# Designing a nanobody against sirohydrochlorin cobaltochelatase

The target is sirohydrochlorin cobaltochelatase from Methanosarcinales.

Target sequence: MDEIGILVMGHGSKLPYNKEIVESVAKNLAKKHDIRVQTAYMGMNEPSIEEGLRMLAETGVKRIVAVPIFLAHGVHTLKDIPRVLGVSEGKTESITVNGNTVEVSYAGPLGADERIADIAFSRVQEVL

Starting nanobody, numbered sequentially along the chain: EVQLVESGGGLVQAGGSLRLSCVASGITLEKRLMAWYRQPPGNERDWVATILGDLKTYADSVKGRFTVSRDNAKNTLYLQMNSLEPEDTATYYCWDYDFDIWGQGTLVTVSS

This is the structural model for those sequences.
């Protein structure tokens, strides 16, 4: 755990909502697991994935796990993100960022998880 | 209006080199997630290279031969293609992630 950083990746948007969610997830991951977490975005928002990787590498972590805050697989998680990272889902590759070599792993999207159903039901209850 | 215009394609012999350009208007290219794709005759569009800031990645088929780069002063994305092979024959497109837009393409023909 001490040698791992998490890159929490969002799509990015001109509207604040995606960034707010991604930052909330990152804050809670960092607090709950006592781990270095950095947010990053594919577009529209800062830092970019490149900048986020650089920021984590500069903290001295040896491995970065990139996690997309997306519900399901789509073009972005299947093609765009792996092409940006140079890492296929479930694989690990060495990437050089600002002269530092770090190992980067790409985790899949949130996917089908029972906890998402709990969240959805809470939203139902809010309008009853 | 945001537009991307590719140029620099042509006929080249195997082993040769070409540099493709993608000039943008209506947006500033600096730091943007962009990519090159190619469509061989009668085939689907294939990914070639991606650039985001200083991060550059390549399809296995072009690694070591192609280099993607960006000139912010000229608002231009480049694809330097070296050691060209007949299998590199295709129409080459640049693509911008945020706007999901493509240029009209530039044809590269590599002869034996």
């Amino acid at each position: 755990m001490d040698e791992i950083g998490i890159l929490v990746m969002g799509h990015g948007s001109k509207l604040p909502y995606n960034k707010e969610i991604v930052e909330s997830v990152a804050k809670n991951l960092a607090k709950k697991h006592d781990i270095r977490v950095q947010t990053a975005y594919m577009g529209m928002n800062e830092p970019s994935i490149e900048e986020g990787l650089r920021m984590l590498a500069e903290t001295g972590v040896k491995r970065i796990v990139a996690v997309p805050i997306f519900l399901a697989h789509g073009v972005h998680t299947l093609k765009d993100i792996p092409r940006v990272l140079g890492v296929s889902e479930g694989k690990t590759e060495s990437i050089t960022v600002n002269g530092n070599t770090v190992e980067v792993s790409y985790a899949g999207p949130l996917g089908a998880d029972e906890r998402i159903a709990d969240i959805a039901f809470s939203r139902v209850q809010e309008v009853l | 209006e945001v537009q991307l215009v590719e140029s620099g394609g042509g006929l080249v012999q195997a082993g040769g080199s070409l540099r493709l350009s993608c000039v943008a208007s209506g947006i500033t290219l600096e730091k943007r997630l962009m990519a090159w794709y190619r469509q061989p005759p009668g085939n689907e569009r294939d990914w070639v290279a991606t650039i985001l800031g200083d991060l550059k990645t390549y399809a296995d088929s072009v690694k070591g031969r192609f280099t993607v780069s960006r000139d912010n002063a000229k608002n231009t994305l480049y694809l330097q293609m070296n050691s060209l092979e007949p299998e590199d024959t295709a129409t080459y497109y640049c693509w911008d992630y945020d706007f999901d837009i493509w240029g009209q393409g530039t044809l590269v023909t590599v002869s034996s």

All structures and binding outcomes here are computed predictions, not laboratory measurements.

1. What does D54R+W95N do to the starting design? Predicted affinity decreases sharply. The binder's Asp54, in CDR2, makes a backbone hydrogen bond to target Glu50 despite their like charges, while Trp95, in CDR3, grazes target Asp80. Arginine might seem a better partner for Glu50, but the variant has no reliable docked structure. The start remains the running best.

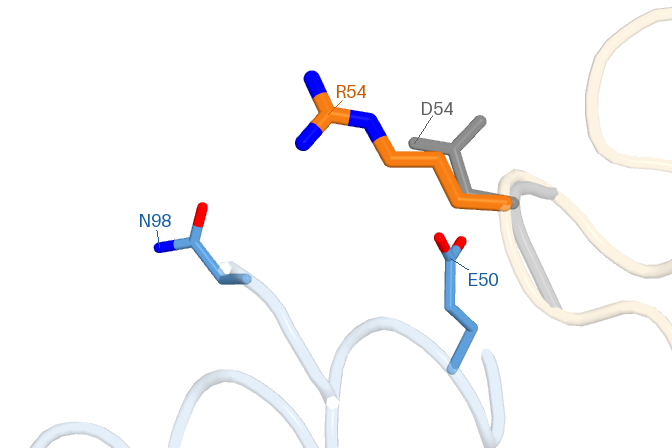
D54R overlaid on the earlier pose near target Glu50 and Asn98, with the old side chain gray, the new one orange and target residues blue. In every panel, a dashed line is a polar contact in that particular model; the text goes by what most predictions agree on, which may be fewer bonds.

2. How does T57N+D98E fare? It is predicted to boost binding greatly and becomes the running best. In CDR2, Thr57 hydrogen-bonds to the backbone of target Arg83, whereas Asn57 reaches the backbones of both Arg83 and Val84. In CDR3, the longer Glu98 keeps the contact with target Met44 and adds a hydrogen bond to its backbone. The binder's Leu52 also gains contact with target Val84, while Asp54 loses its hydrogen bond. Either substitution could account for the gain.

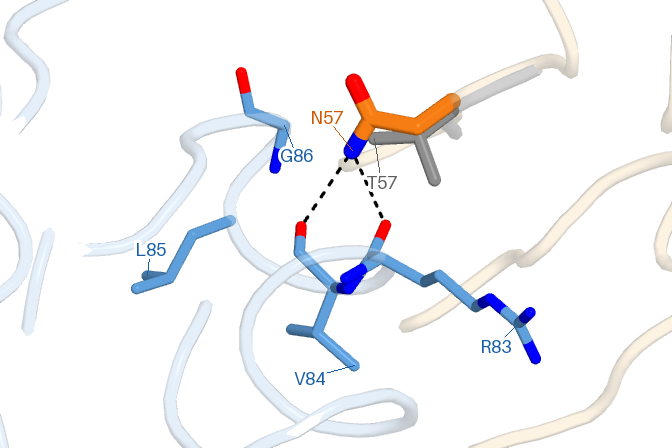
T57N beside target Arg83, Val84, Leu85 and Gly86.

3. What follows from L33W+N57I? The pair is predicted to be very harmful, and its placement is uncertain. Tryptophan may be too bulky where the binder's Leu33, in CDR1, rests against target Val84, and isoleucine's side chain cannot form Asn57's hydrogen bonds.

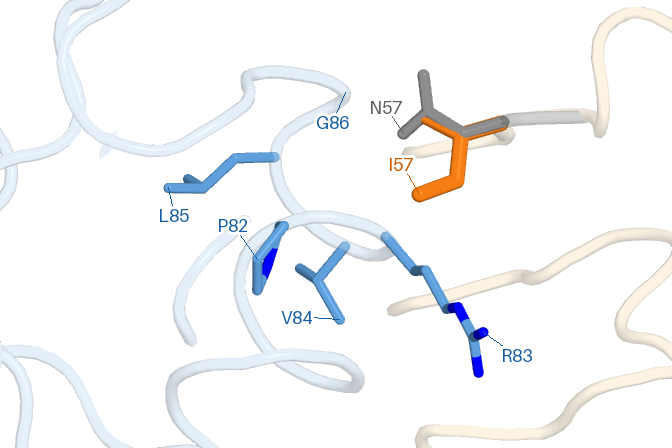
N57I overlaid on the earlier pose beside target Pro82 through Gly86.

4. What about L33I+E98N? Predicted affinity is lower, so neither is kept. Ile33 touches target Met42 as well as Val84, and the binder's Tyr97 gains contact with target Asp80. However, the shorter Asn98 only brushes target Met42, Gly43 and Met44, and losing the hydrogen bond to Met44 may outweigh those additions.

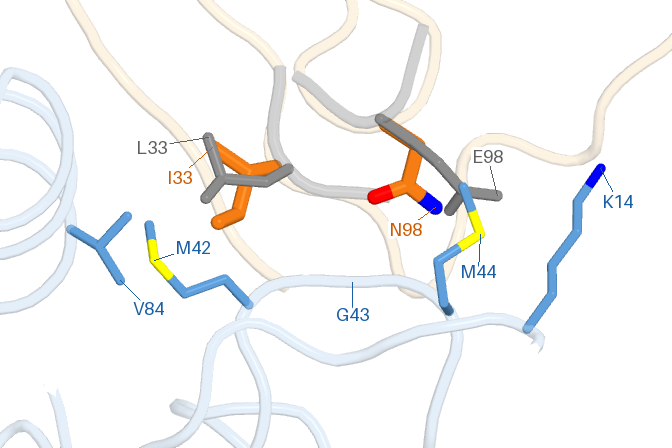
E98N and L33I with target Lys14, Met42, Gly43, Met44 and Val84.

5. How does L33V+L52N compare with the running best? It is predicted to diminish binding greatly, with no dependable binding mode. Both binder leucines touch target Val84, and Leu52, in CDR2, also lies against target Ser48, Ile49 and Glu50. A smaller valine and a polar asparagine may cover this patch poorly.

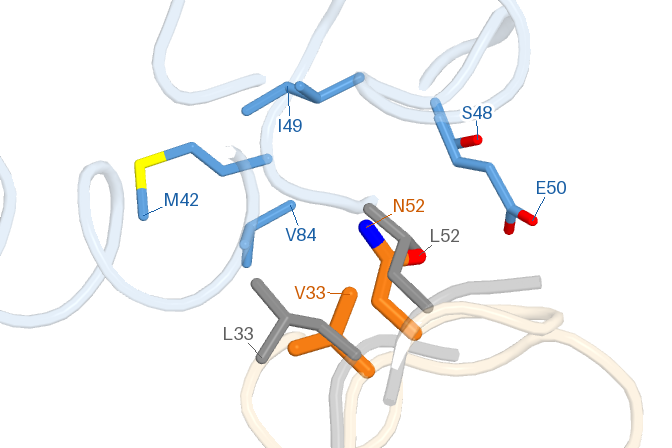
L52N and L33V with target Met42, Ser48, Ile49, Glu50 and Val84.

6. What happens with W95R+Y97R? Predicted affinity falls steeply, and the model cannot settle on a complex. The binder's Tyr97, in CDR3, hydrogen-bonds to target His11 and sits against Met42, Gly43 and His76. Although target Asp80 is nearby, flexible, charged arginines may be poor replacements for two aromatic side chains.

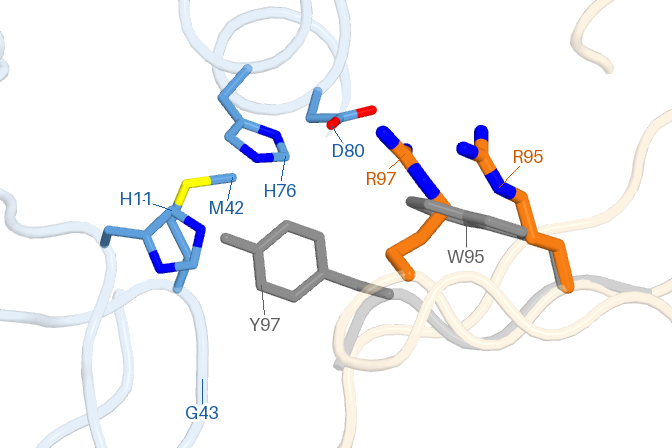
Y97R and W95R overlaid on the earlier pose near target His11, Met42, Gly43, His76 and Asp80.

7. Where does L55V+Y97M lead? Predicted affinity is much lower, and the docking is unreliable. Valine shortens the CDR2 side chain that touches target Glu50, while methionine removes both the ring and the hydroxyl at binder position 97. Either loss could matter.

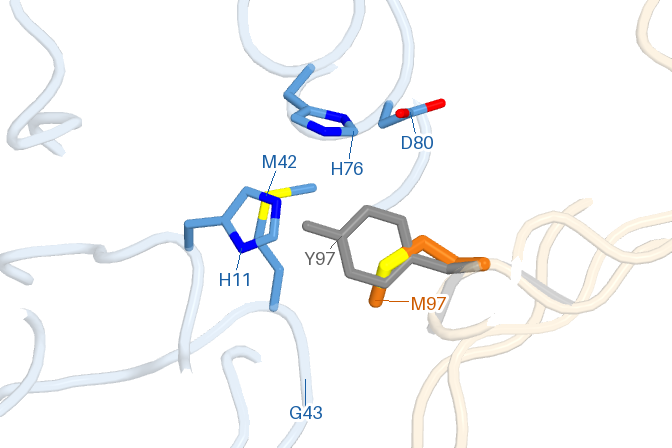
Y97M overlaid on the earlier pose near target His11, Met42, Gly43, His76 and Asp80.

8. What is the effect of L52E+Y97F? Predicted affinity increases, making this the running best. Glu52 keeps leucine's contacts and adds hydrogen bonds to the backbones of target Ile49 and Glu50. Phe97 gives up the hydrogen bond to target His11 but nestles against His11, Met42, Gly43 and His76, suggesting that the ring matters more than the hydroxyl.

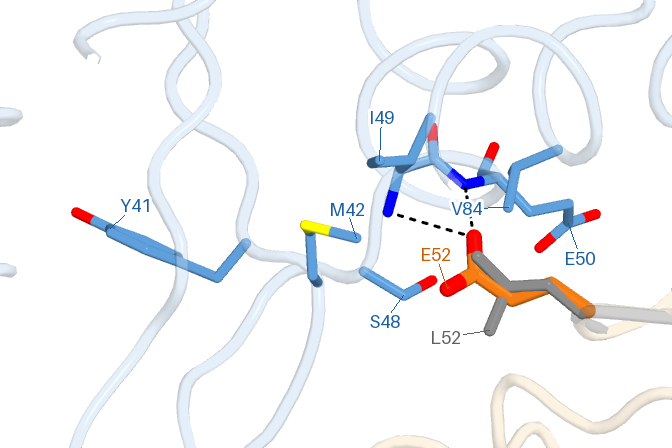
L52E with target Tyr41, Met42, Ser48, Ile49, Glu50 and Val84.

9. How does D54E+N57D fare? It is predicted to be highly harmful, leaving no trustworthy structure. Glu54 retains a negative charge near target Glu50. Asp57 lacks asparagine's amide hydrogens, so it probably cannot bond to the backbone carbonyls of target Arg83 and Val84.

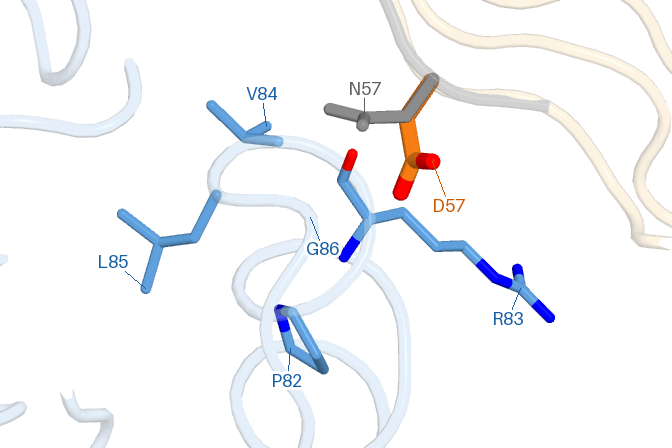
N57D overlaid on the earlier pose beside target Pro82 through Gly86.

10. What does W95N+F97T do? Predicted affinity decreases greatly. Asn95 makes no lasting contact, and Thr97 touches target Asp80 in place of the ring's partners His11, Met42, Gly43 and His76. The binder's Glu98 picks up target Gly43, apparently too little to compensate.

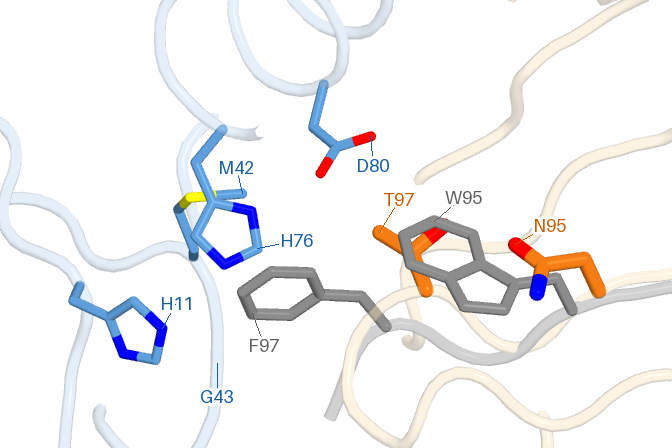
F97T and W95N with target His11, Met42, Gly43, His76 and Asp80.

11. What comes of E52Y+L55I? The pair is predicted to diminish binding sharply. Tyr52 trades backbone hydrogen bonds with target Ile49 and Glu50 for ones with Tyr41 and Met42, and no longer rests on Glu50. Ile55 touches target Glu50 and Val84, as leucine does. Other binder residues gain contacts, so the contacts do not readily explain the drop.

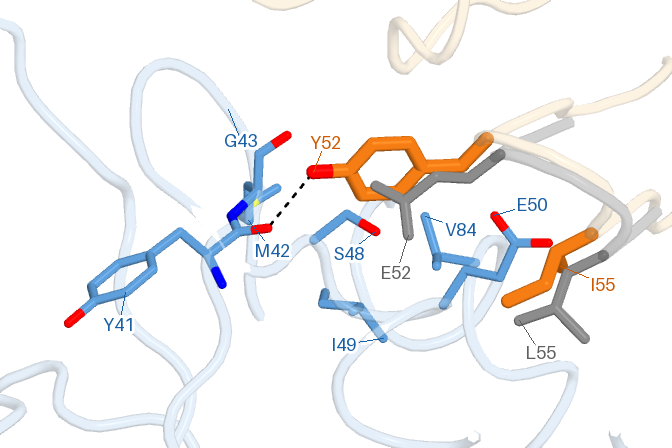
E52Y and L55I with target Tyr41, Met42, Gly43, Ser48, Ile49, Glu50 and Val84.

12. What about F97Y+F99I? Predicted affinity is far lower, with no clear docking. The binder's Phe99, in CDR3, has no stable target contact, and Tyr97 is accommodated in earlier designs. Phe99 might support the loop's shape, but this step cannot separate the substitutions.

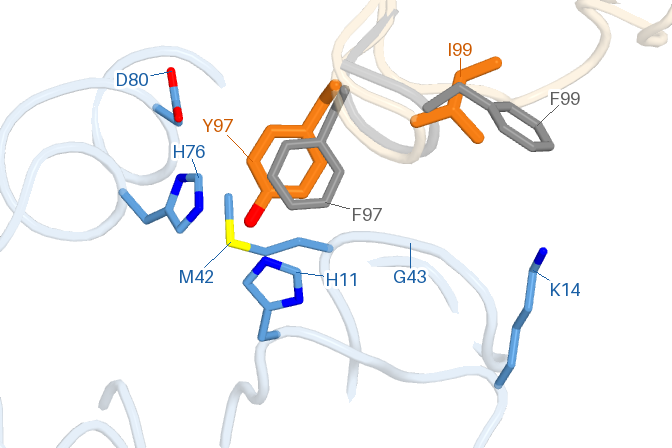
F97Y and F99I overlaid on the earlier pose near target His11, Lys14, Met42, Gly43, His76 and Asp80.

13. How does E52S+F97H compare? It is predicted to be very harmful. Little Ser52 loses glutamate's hydrogen bonds and only skims target Ser48, Glu50 and Val84. His97, a smaller and more polar ring, retains only target Met42. Both sites seem underfilled.

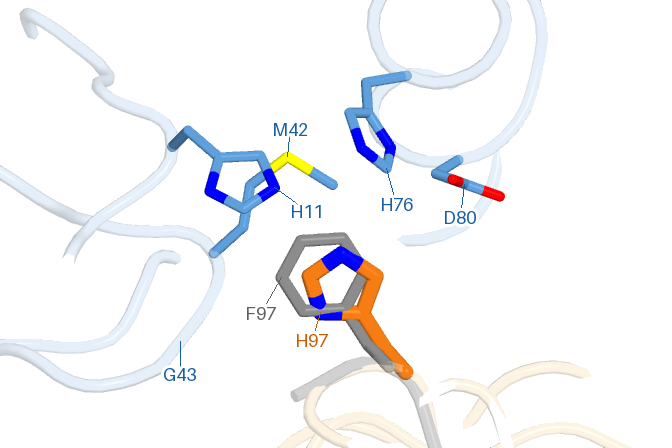
F97H with target His11, Met42, Gly43, His76 and Asp80.

14. What happens with G53D+F97Y? Predicted affinity drops heavily, and the binder's position is uncertain. Gly53, in CDR2, lies at the edge of target Glu50, where aspartate could bring repulsion or strain the loop. The restored hydroxyl at binder position 97 may also contribute.

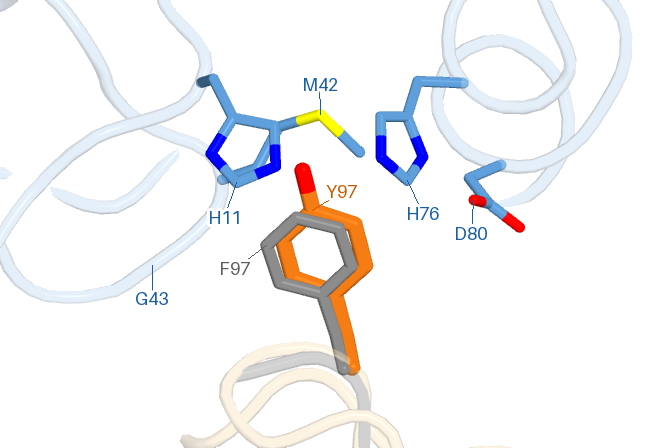
F97Y overlaid on the earlier pose near target His11, Met42, Gly43, His76 and Asp80.

15. What does F97Y+F99L give? Predicted affinity is much lower, without a convincing complex. As in step 12, the binder regains a hydroxyl near target His11 and loses the ring at 99. Since F97Y is never tried alone, the cause stays open.

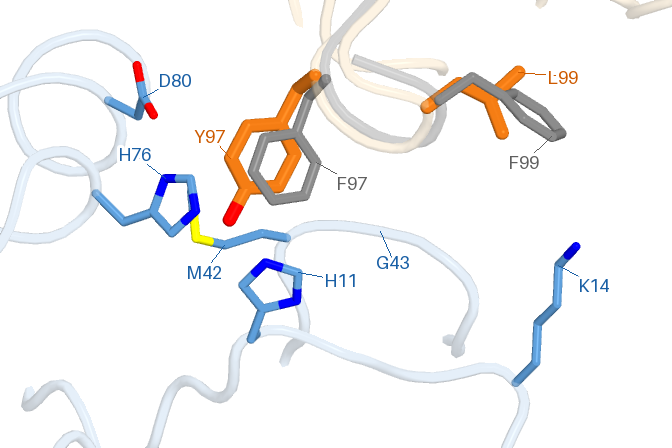
F97Y and F99L overlaid on the earlier pose near target His11, Lys14, Met42, Gly43, His76 and Asp80.

16. How does D54N+N57K fare? It is predicted to diminish binding greatly, and no reliable arrangement emerges. Asn54 removes the like charge near target Glu50, but lysine may be too long to reproduce Asn57's backbone bonds and brings a positive charge toward target Arg83.

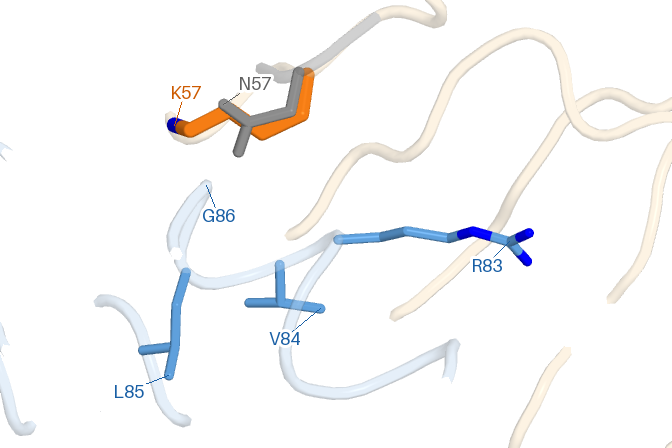
N57K beside target Arg83, Val84, Leu85 and Gly86.

17. What is the effect of T28I+E52M? The pair is predicted to be helpful and becomes the running best. Met52 gives up glutamate's hydrogen bonds but keeps its other contacts, adds target Met42 and removes a negative charge beside target Glu50. The binder's Lys31 and Leu33 gain contact with target Glu51 and Met42, respectively. Position 28, in CDR1, has no lasting contact before or after, so methionine is the likelier contributor, though it is not tested alone.

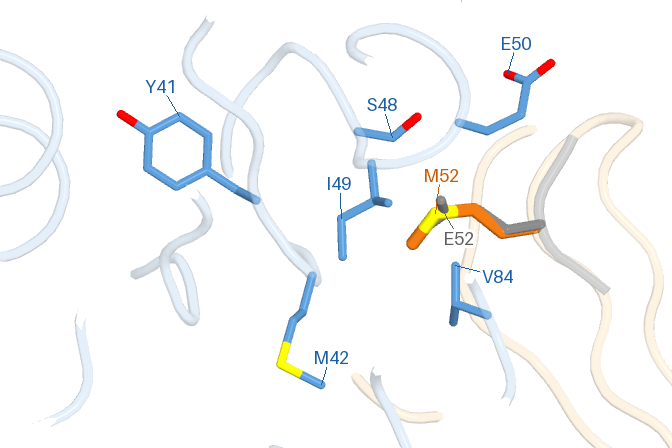
E52M with target Tyr41, Met42, Ser48, Ile49, Glu50 and Val84.

18. What follows from L55Y+E98T? Predicted affinity decreases sharply, and the docking is doubtful. Tyrosine may crowd the space the binder's Leu55 occupies against target Glu50 and Val84. Threonine is probably too short for Glu98's hydrogen bond to target Met44.

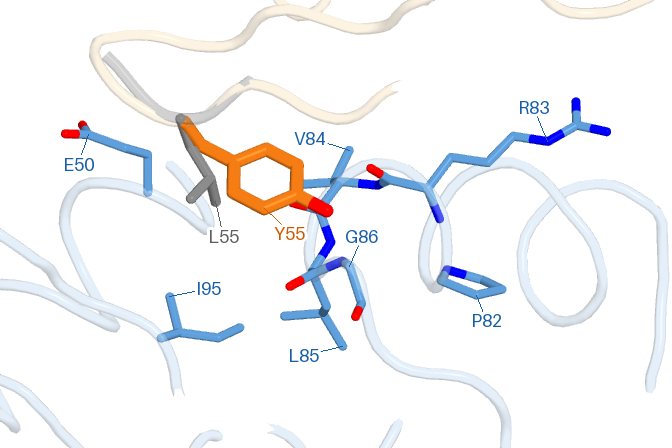
L55Y overlaid on the earlier pose near target Glu50, Pro82 through Gly86 and Ile95.

19. What does D54E+N57F do? It is predicted to be strongly harmful, with no credible binding mode. Glu54 preserves the like charge near target Glu50, and phenylalanine's ring cannot replace Asn57's hydrogen bonds to the backbone of target Arg83 and Val84.

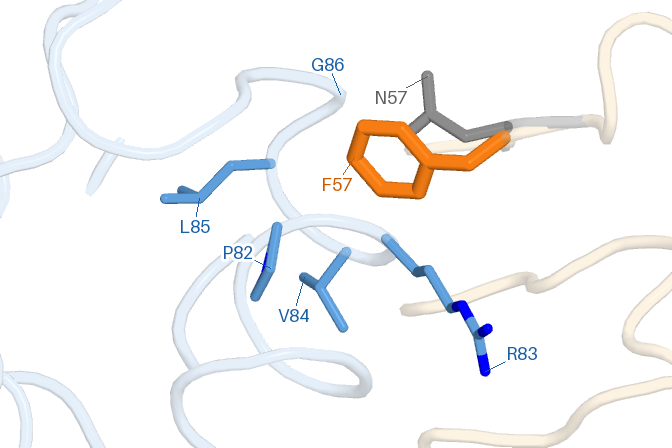
N57F overlaid on the earlier pose beside target Pro82 through Gly86.

The best design overall comes from step 17 and carries T28I+L52M+T57N+Y97F+D98E. Its interface is modelled with confidence, and its predicted affinity is far higher than that of the start.

Final sequence: EVQLVESGGGLVQAGGSLRLSCVASGIILEKRLMAWYRQPPGNERDWVATIMGDLKNYADSVKGRFTVSRDNAKNTLYLQMNSLEPEDTATYYCWDFEFDIWGQGTLVTVSS

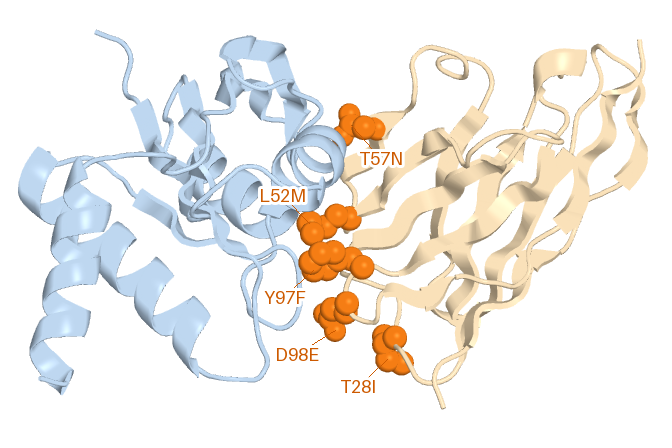
The final complex, with the target pale blue, the binder pale orange and side chains that differ from the start as orange spheres.

What does this target want from a binder? The predictions favor hydrogen bonds to its exposed backbone: a small, neutral donor, Asn57, for target Arg83 and Val84, and the long reach of Glu98 for target Met44. They favor an aromatic ring, Phe97, against target His11, Met42, Gly43 and His76. Binder position 52 suits a fairly long, flexible side chain, with methionine in the best design spanning target Met42, Ser48 to Glu50 and Val84. The binder's Leu33 and Leu55 add nonpolar cover around target Val84, its Tyr37, Trp47 and Thr50 engage target Arg83, and its Lys31 forms salt bridges with target Glu46 and Glu51.

The predictions disfavor charged or hydrophobic residues at binder position 57, short side chains at 98, short ones or tyrosine at 52, and anything tried at 97 other than phenylalanine or tyrosine. Variants replacing the binder's Trp95, Phe99 or Asp54 also fare poorly, despite scant contact or an awkward charge. Because every step pairs two substitutions, these preferences for single positions remain inferences.